Antibody design against an MmcQ/YjbR family protein from Maritalea

A phenylalanine on a lysine-rich helix is the most distinctive residue of this site on an MmcQ/YjbR family DNA-binding protein from Maritalea. The site also takes in part of an earlier helix and the loop that follows it. The binder is an antibody Fv, made of a heavy chain (HC) and a light chain (LC).

Target sequence: MLSREEFEAYCFALPHTTHVVQWGNASVFKIGGKIFAIYSRWDTEDKDIISFKASDDSFRILPEQTGIAPAKYLARAKWVQVNEDAGWSAEDFHAYIENAYKIVFAKLPKKVKDTL

Starting antibody: VH: DVQLQESGPSLVKPSQTLSLTCSVTGDSMTSGQWSWIRKFPGNRLEYMGYVAYTGYTRYNPSLKSRISITRDTSKNQYYLDLNSVTTEDTATYYCANVFSGYWGQGTLVTVSA VL: DIVLTQSPATLSVTPGNSVSLSCRASQSVGEFLHWYQQKSHESPRLLIKYADILMSGIPSRFRGRGRGTRFRLSINSVETEDFGMYFCQQLDSLPYTFGGGTKLEIK

Co-folded model of the target and the binder:
Amino acid sequence: MLSREEFEAYCFALPHTTHVVQWGNASVFKIGGKIFAIYSRWDTEDKDIISFKASDDSFRILPEQTGIAPAKYLARAKWVQVNEDAGWSAEDFHAYIENAYKIVFAKLPKKVKDTL
Amino acid sequence: DVQLQESGPSLVKPSQTLSLTCSVTGDSMTSGQWSWIRKFPGNRLEYMGYVAYTGYTRYNPSLKSRISITRDTSKNQYYLDLNSVTTEDTATYYCANVFSGYWGQGTLVTVSA
Amino acid sequence: DIVLTQSPATLSVTPGNSVSLSCRASQSVGEFLHWYQQKSHESPRLLIKYADILMSGIPSRFRGRGRGTRFRLSINSVETEDFGMYFCQQLDSLPYTFGGGTKLEIK
Repeated sequence: MLSREEFEAYCFALPHTTHVVQWGNASVFKIGGKIFAIYSRWDTEDKDIISFKASDDSFRILPEQTGIAPAKYLARAKWVQVNEDAGWSAEDFHAYIENAYKIVFAKLPKKVKDTL
Repeated sequence: DVQLQESGPSLVKPSQTLSLTCSVTGDSMTSGQWSWIRKFPGNRLEYMGYVAYTGYTRYNPSLKSRISITRDTSKNQYYLDLNSVTTEDTATYYCANVFSGYWGQGTLVTVSA
Repeated sequence: DIVLTQSPATLSVTPGNSVSLSCRASQSVGEFLHWYQQKSHESPRLLIKYADILMSGIPSRFRGRGRGTRFRLSINSVETEDFGMYFCQQLDSLPYTFGGGTKLEIK
């Protein structure tokens, strides 16, 4: 499981990202004004979770794994959440967070992309 | 107006460490990815890796055992160290921010006995 | 590593004519492809970001198109200052590889 600091360091390293803390101390990252990844403790088991925008395939497949579920408040938008029980490496988190960034980037208006 | 400038030795002996500095002016390194790229004889470009302003690094796997990219935000500089060089490391080295399109002028480093 | 194949390797053109340069990726890079011009003894100059967005200060005769694995750079009515090397770079996956280049030269 990434720590909050490791999550933030990785997301800040992605190009053109912005950051806010919202919703009771959630660490929220955006590209072009749109959220792509969130670090929070919204799980009722008091575990850290990382939530991110998923591809259609990942949204269908990933929740079959232990520690991974459709994101509590974002399931209709095809978000997943991952906790420590998934046993993911840092490389696994980085790959899916980067893919979330790309999915959200691709949907930005060209006018917004021009500013990036 | 952001400008990048490479500095360091132009000649390095085999087995030594190649060390270069990139000085950034016209903006603070408060965001983005700060990269090293090299151009070999014959016009082949190779992306070497980056350091983010936060200190986070990612490297070309082909160089992972030999490369280190670091930064000093107080000096607005970042650095390349390439260990155990051979004559095959002879190239023009560029510092760049490839997502913003900023490139230094390049510095030729020759590896020769 | 994602391989970028640029064609043709050399393109000879008379000023005033239009040209199109090709860059093909070995796997999808989405829109994460940049185009550069590099003249002798100069640094690469970014022309087009994210496949089709023209950089500020670049003449409108340059146009990028493509997505996924196939990309083109068009130059309408080539001018004498346009001769030089052109490179594509993918920014989808590390290492952020470059193509082998196309040399644009006077016919």

Residues are numbered sequentially along each chain, without an antibody numbering scheme. Every structure and effect described here is computed by a predictive model, and none is measured. Each variant is compared with the parent sequence, meaning the best design up to that point.

What happens when HC tyrosine 53 changes to leucine and HC phenylalanine 99 to arginine? Tyr53, in CDR-H2, packs against target Phe12, while Phe99, in CDR-H3, rests on target Pro15. The pair is predicted to impair binding severely. Leu53 makes no stable contact, although Arg99 still meets Pro15 and HC Gln33 now does too. Losing two aromatic rings from nonpolar contacts is a plausible cause, but their shares cannot be separated.

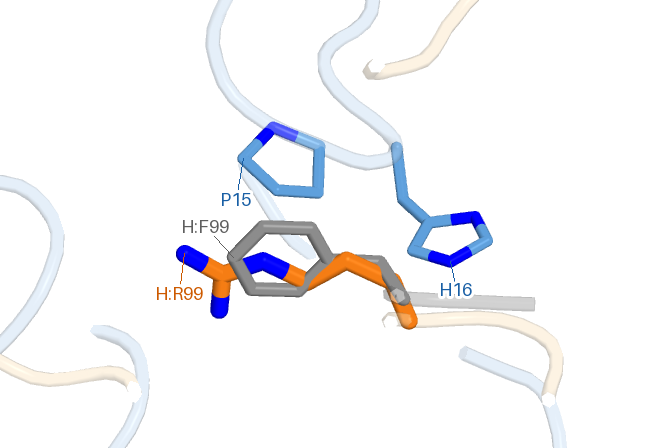
HC phenylalanine 99 to arginine near target Pro15 and His16, with the old side chain gray, the new one orange and target residues blue. The close-ups each come from a single predicted structure, whose polar contacts are dashed; the text counts only contacts that most of the models share.

How about LC glutamate 31 to arginine with LC aspartate 92 to tryptophan? Glu31, in CDR-L1, lies against target Phe105 and forms a salt bridge with target Lys113. Aspartate 92, in CDR-L3, holds target Lys102 through a salt bridge and a backbone hydrogen bond. These changes are expected to hurt badly. The model cannot place the antibody with confidence, perhaps because two acids that complemented the lysines are gone.

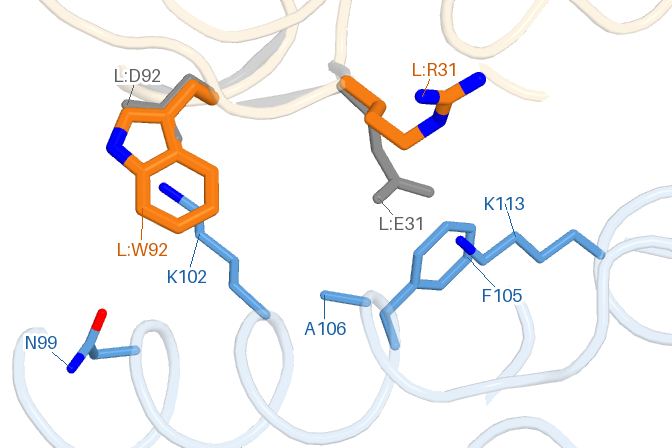
LC aspartate 92 to tryptophan and glutamate 31 to arginine, overlaid on the parent's pose near target Lys102, Phe105 and Lys113.

What does LC tyrosine 50 to glutamine do on its own? This CDR-L2 tyrosine packs against target Phe105. The change is predicted to impair binding greatly, and no reliable pose emerges. A flexible amide probably cannot replace the broad face of an aromatic ring.

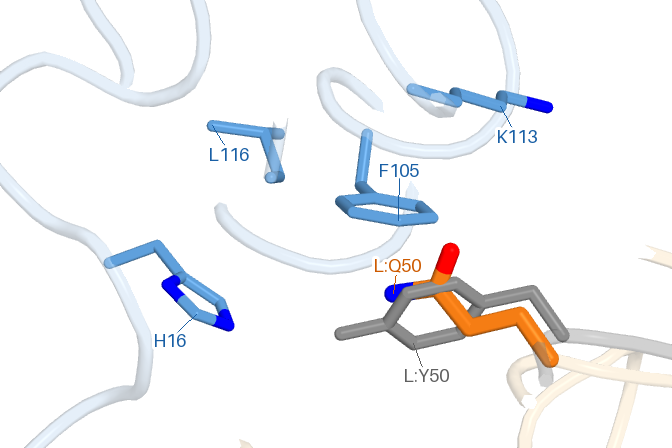
LC tyrosine 50 to glutamine, with target His16, Phe105, Lys113 and Leu116.

And LC tyrosine 50 to histidine, at the same contact with target Phe105? This too is expected to hurt a great deal, again leaving the pose uncertain. Histidine is aromatic but smaller and more polar, so the position seems to need tyrosine's size, and possibly its hydroxyl.

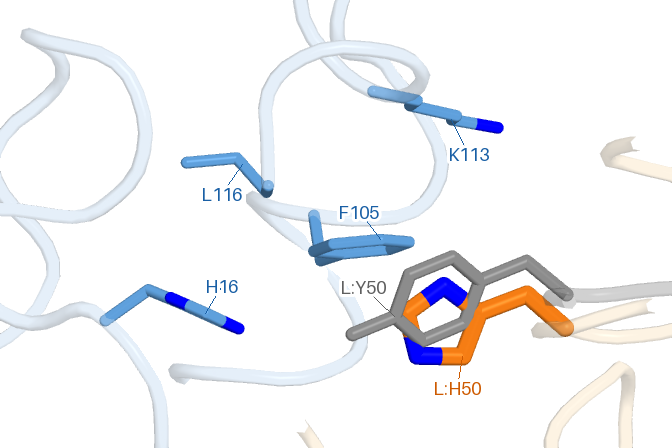
LC tyrosine 50 to histidine, with target His16, Phe105, Lys113 and Leu116.

What follows from HC glutamine 33 to valine plus HC tyrosine 53 to asparagine? Gln33, in CDR-H1, hydrogen-bonds to the backbone of target Ala13, and Tyr53 touches target Phe12. Predicted binding falls sharply, with no dependable pose. Valine's side chain cannot hydrogen-bond and asparagine offers little nonpolar surface, so either could be responsible.

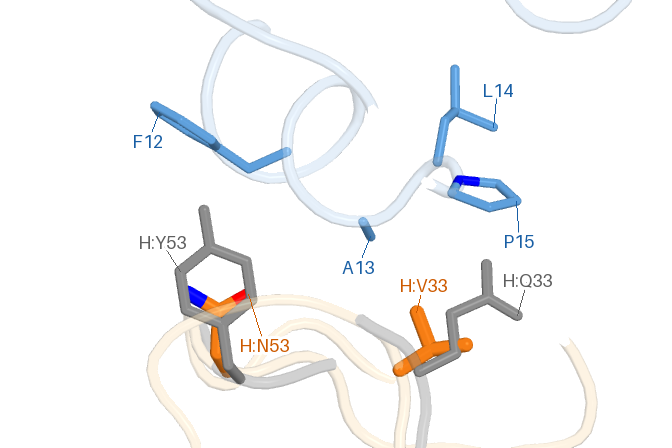
HC glutamine 33 to valine and tyrosine 53 to asparagine, beside target Phe12, Ala13, Leu14 and Pro15.

What is the effect of LC aspartate 92 to leucine alone? The aspartate pairs its charge with target Lys102. The change is predicted to impair binding. Leu92 keeps the backbone hydrogen bond and packs against the lysine, but the salt bridge disappears, as does HC Thr54's contact with target Phe12. Nonpolar packing seems a poor substitute for a polar partner here.

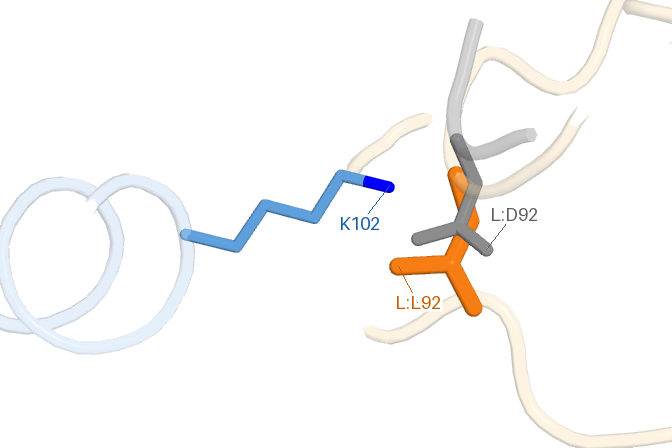
LC aspartate 92 to leucine, next to target Lys102.

How does HC serine 31 to glycine fare alongside HC phenylalanine 99 to tryptophan? Ser31, in CDR-H1, has no lasting target contact, and Phe99 sits on target Pro15. Together they are predicted to improve binding, and both enter the parent sequence. Trp99 stays on Pro15, while Gly31 touches nothing steadily. Prolines stack well on aromatic rings, so the larger indole may help, though an effect of glycine on loop shape is also possible.

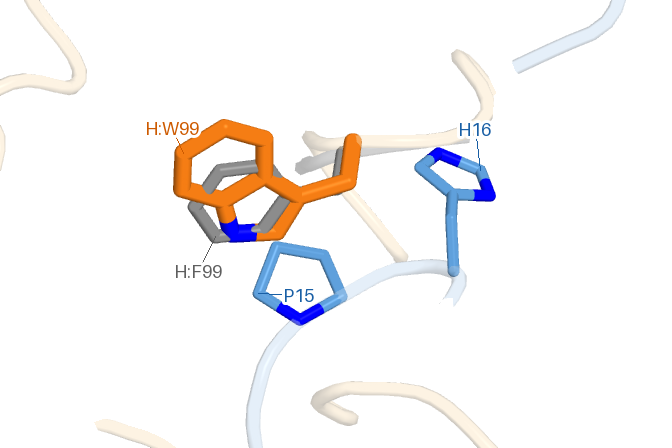
HC phenylalanine 99 to tryptophan, with target Pro15 and His16.

Next, what about LC isoleucine 53 to histidine? This CDR-L2 isoleucine lies against target Lys110, Lys113 and Asp114. The variant is expected to hurt binding. His53 reaches the same residues, so the contacts leave the loss unexplained.

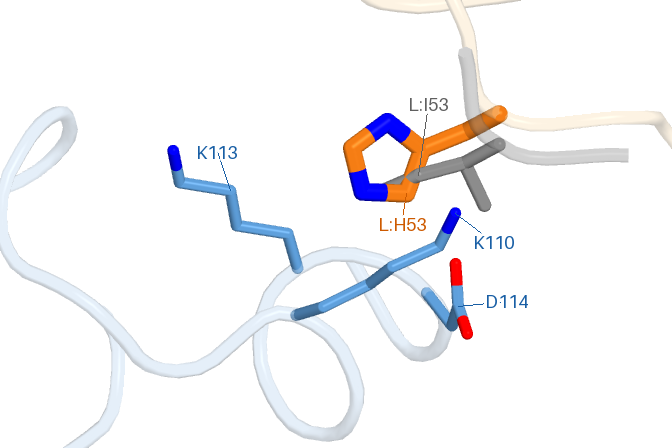
LC isoleucine 53 to histidine, among target Lys110, Lys113 and Asp114.

What comes of LC lysine 49 to glutamine? This framework lysine packs on target Asp114 and hydrogen-bonds to the backbone of Asp114 and Leu116, at the target's C-terminal end. The change is predicted to impair binding. Gln49 holds no steady contact, suggesting that lysine's reach and positive charge suit these backbone oxygens.

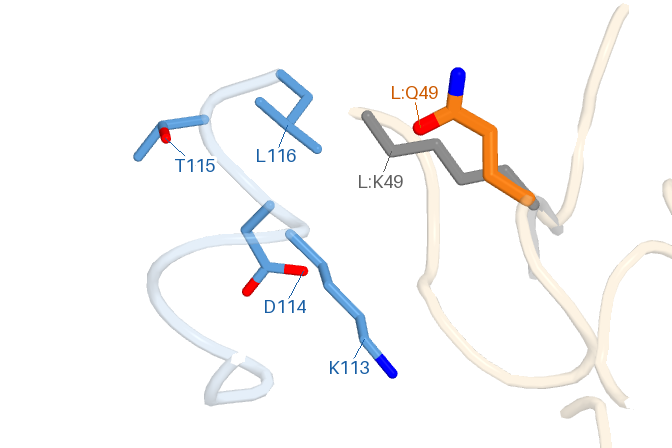
LC lysine 49 to glutamine, near target Lys113, Asp114, Thr115 and Leu116.

What if LC glutamate 31 becomes aspartate? The glutamate touches both Phe105 and Lys113 of the target. Shortening it is expected to hurt. Asp31 retains the salt bridge but loses Phe105, and added packing between HC Tyr56 and target His94 does not compensate. Glutamate's extra methylene probably lets it serve both neighbors.

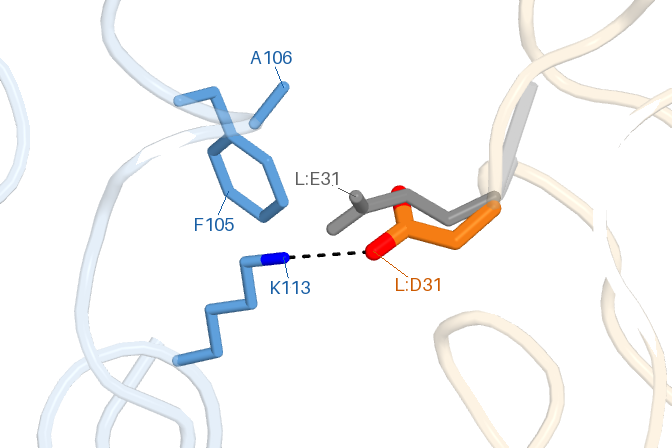
LC glutamate 31 to aspartate, with target Phe105, Ala106 and Lys113.

How does LC aspartate 92 to serine affect the salt bridge partner of target Lys102? The model predicts impaired binding. Ser92 keeps the backbone hydrogen bond and adds one from its side chain, but a small neutral hydroxyl apparently offers less than the carboxylate.

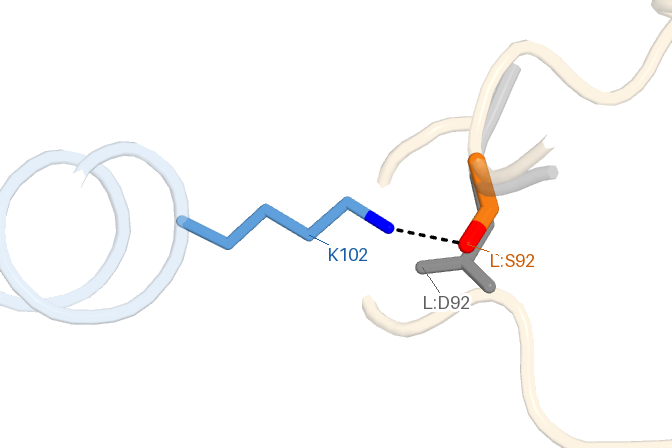
LC aspartate 92 to serine, next to target Lys102.

What happens with HC serine 100 to tyrosine? This CDR-H3 serine only grazes target His16. The change is expected to help, and it joins the parent sequence. Tyr100 packs against His16, and neighboring HC Trp99 gains a backbone hydrogen bond to that histidine. The ring likely fills unused space and may steady the loop.

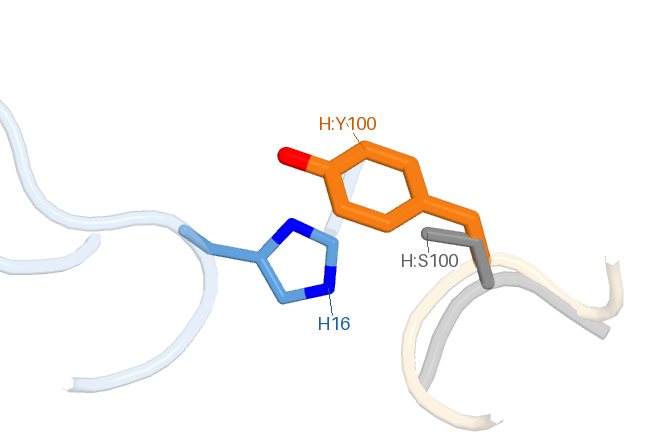
HC serine 100 to tyrosine, beside target His16.

What about LC aspartate 92 to asparagine with LC leucine 94 to phenylalanine? Asp92 bridges to target Lys102, while Leu94, also in CDR-L3, makes no stable contact. Predicted binding is essentially unchanged, and the parent sequence stays. Asn92 packs against Lys102 and hydrogen-bonds through both backbone and side chain, while Phe94 remains out of contact. A new salt bridge from HC Arg58 to target Glu98, together with asparagine's similar shape, may offset the lost charge.

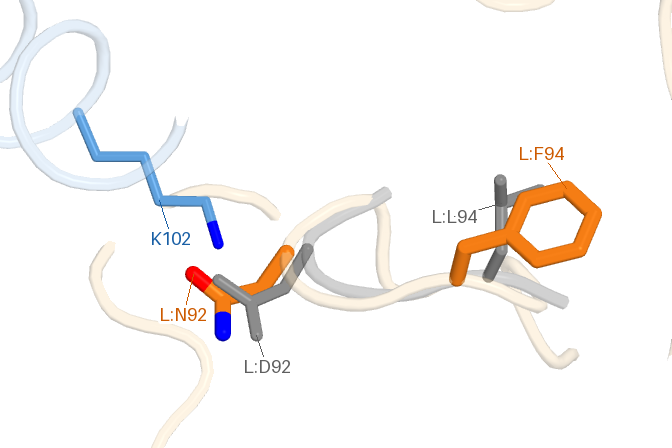
LC aspartate 92 to asparagine and leucine 94 to phenylalanine, shown with target Lys102.

What does HC glycine 32 to methionine do? This CDR-H1 glycine brushes target Phe12 and Ala13. The change is predicted to impair binding. Met32 finds no steady partner, and HC Trp99 loses its hydrogen bond to target His16. The added bulk may displace the neighboring loops.

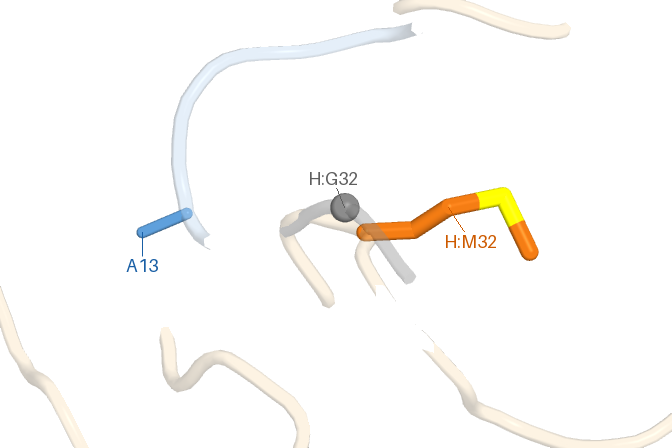
HC glycine 32 to methionine, near target Ala13.

How do HC tyrosine 50 to glutamate and LC phenylalanine 32 to arginine behave together? HC Tyr50, in CDR-H2, lightly touches target Ala13, while LC Phe32, in CDR-L1, packs against target Lys102 and Phe105. The pair is expected to hurt greatly. Glu50 has no stable contact, and Arg32 leaves Phe105 while still lying against the positively charged Lys102. Repulsion and lost aromatic packing plausibly outweigh new contacts from HC Gln33 to target Pro15 and HC Arg58 to target Glu98, though Glu50 may share the blame.

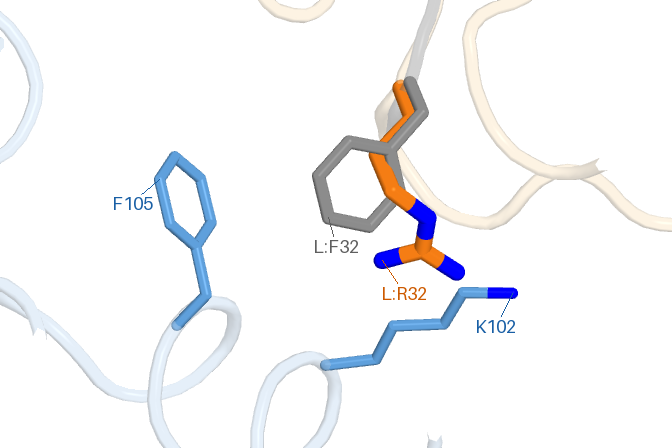
LC phenylalanine 32 to arginine, with target Lys102 and Phe105.

What results from LC aspartate 52 to glutamine with LC isoleucine 53 to tyrosine? In CDR-L2, Asp52 skims target Lys110, and Ile53 rests on target Lys110, Lys113 and Asp114. The variant is expected to make little difference and is not carried forward. Both new residues keep their predecessors' contacts, which do not reveal why this pair is tolerated when histidine at 53 is not.

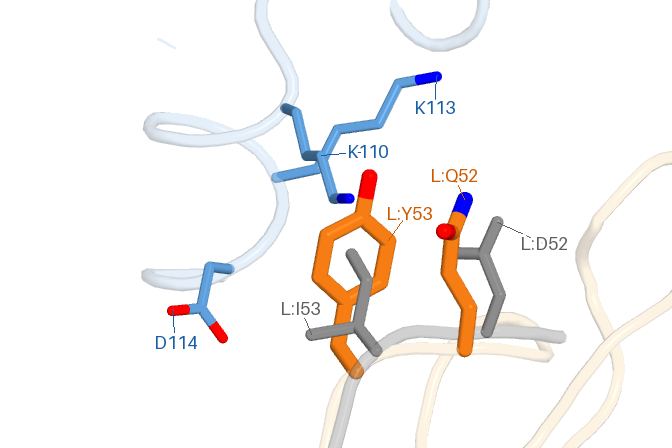
LC isoleucine 53 to tyrosine and aspartate 52 to glutamine, near target Lys110, Lys113 and Asp114.

The best design carries three HC changes: serine 31 to glycine, phenylalanine 99 to tryptophan and serine 100 to tyrosine. It is predicted to bind far better than the starting antibody, with a confidently modelled interface.

Final antibody: VH: DVQLQESGPSLVKPSQTLSLTCSVTGDSMTGGQWSWIRKFPGNRLEYMGYVAYTGYTRYNPSLKSRISITRDTSKNQYYLDLNSVTTEDTATYYCANVWYGYWGQGTLVTVSA VL: DIVLTQSPATLSVTPGNSVSLSCRASQSVGEFLHWYQQKSHESPRLLIKYADILMSGIPSRFRGRGRGTRFRLSINSVETEDFGMYFCQQLDSLPYTFGGGTKLEIK

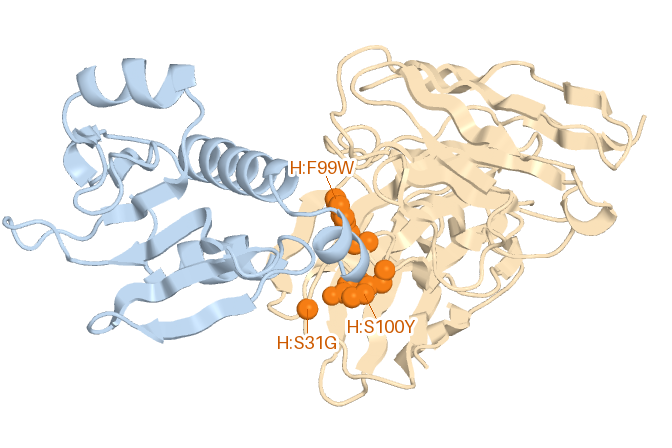
The final complex, with the target pale blue, the antibody pale orange and side chains that differ from the start as orange spheres.

The predictions favor large aromatics at HC 99 and 100, over target Pro15 and His16, and a glycine left in place at HC 32. In the final model, HC Gln33, Ala52 and Tyr56 surround target Ala13, with Tyr56 also reaching Tyr10 and His94. HC Tyr53 no longer shows its Phe12 contact, but both variants that replaced it, each with a second change, fared badly.

Around target Phe105, the predictions favor LC Phe32 and especially LC Tyr50, which in the final model also packs on Leu116 and hydrogen-bonds to His16. The target's lysines are best met by glutamate at LC 31, aspartate at LC 92 (or perhaps asparagine) and isoleucine at LC 53 (or perhaps tyrosine), while its C-terminal backbone suits LC Lys49. The changes to avoid, by these predictions, are those that shrink the contacting aromatics, shorten LC Glu31 or put positive charge beside the target's lysines.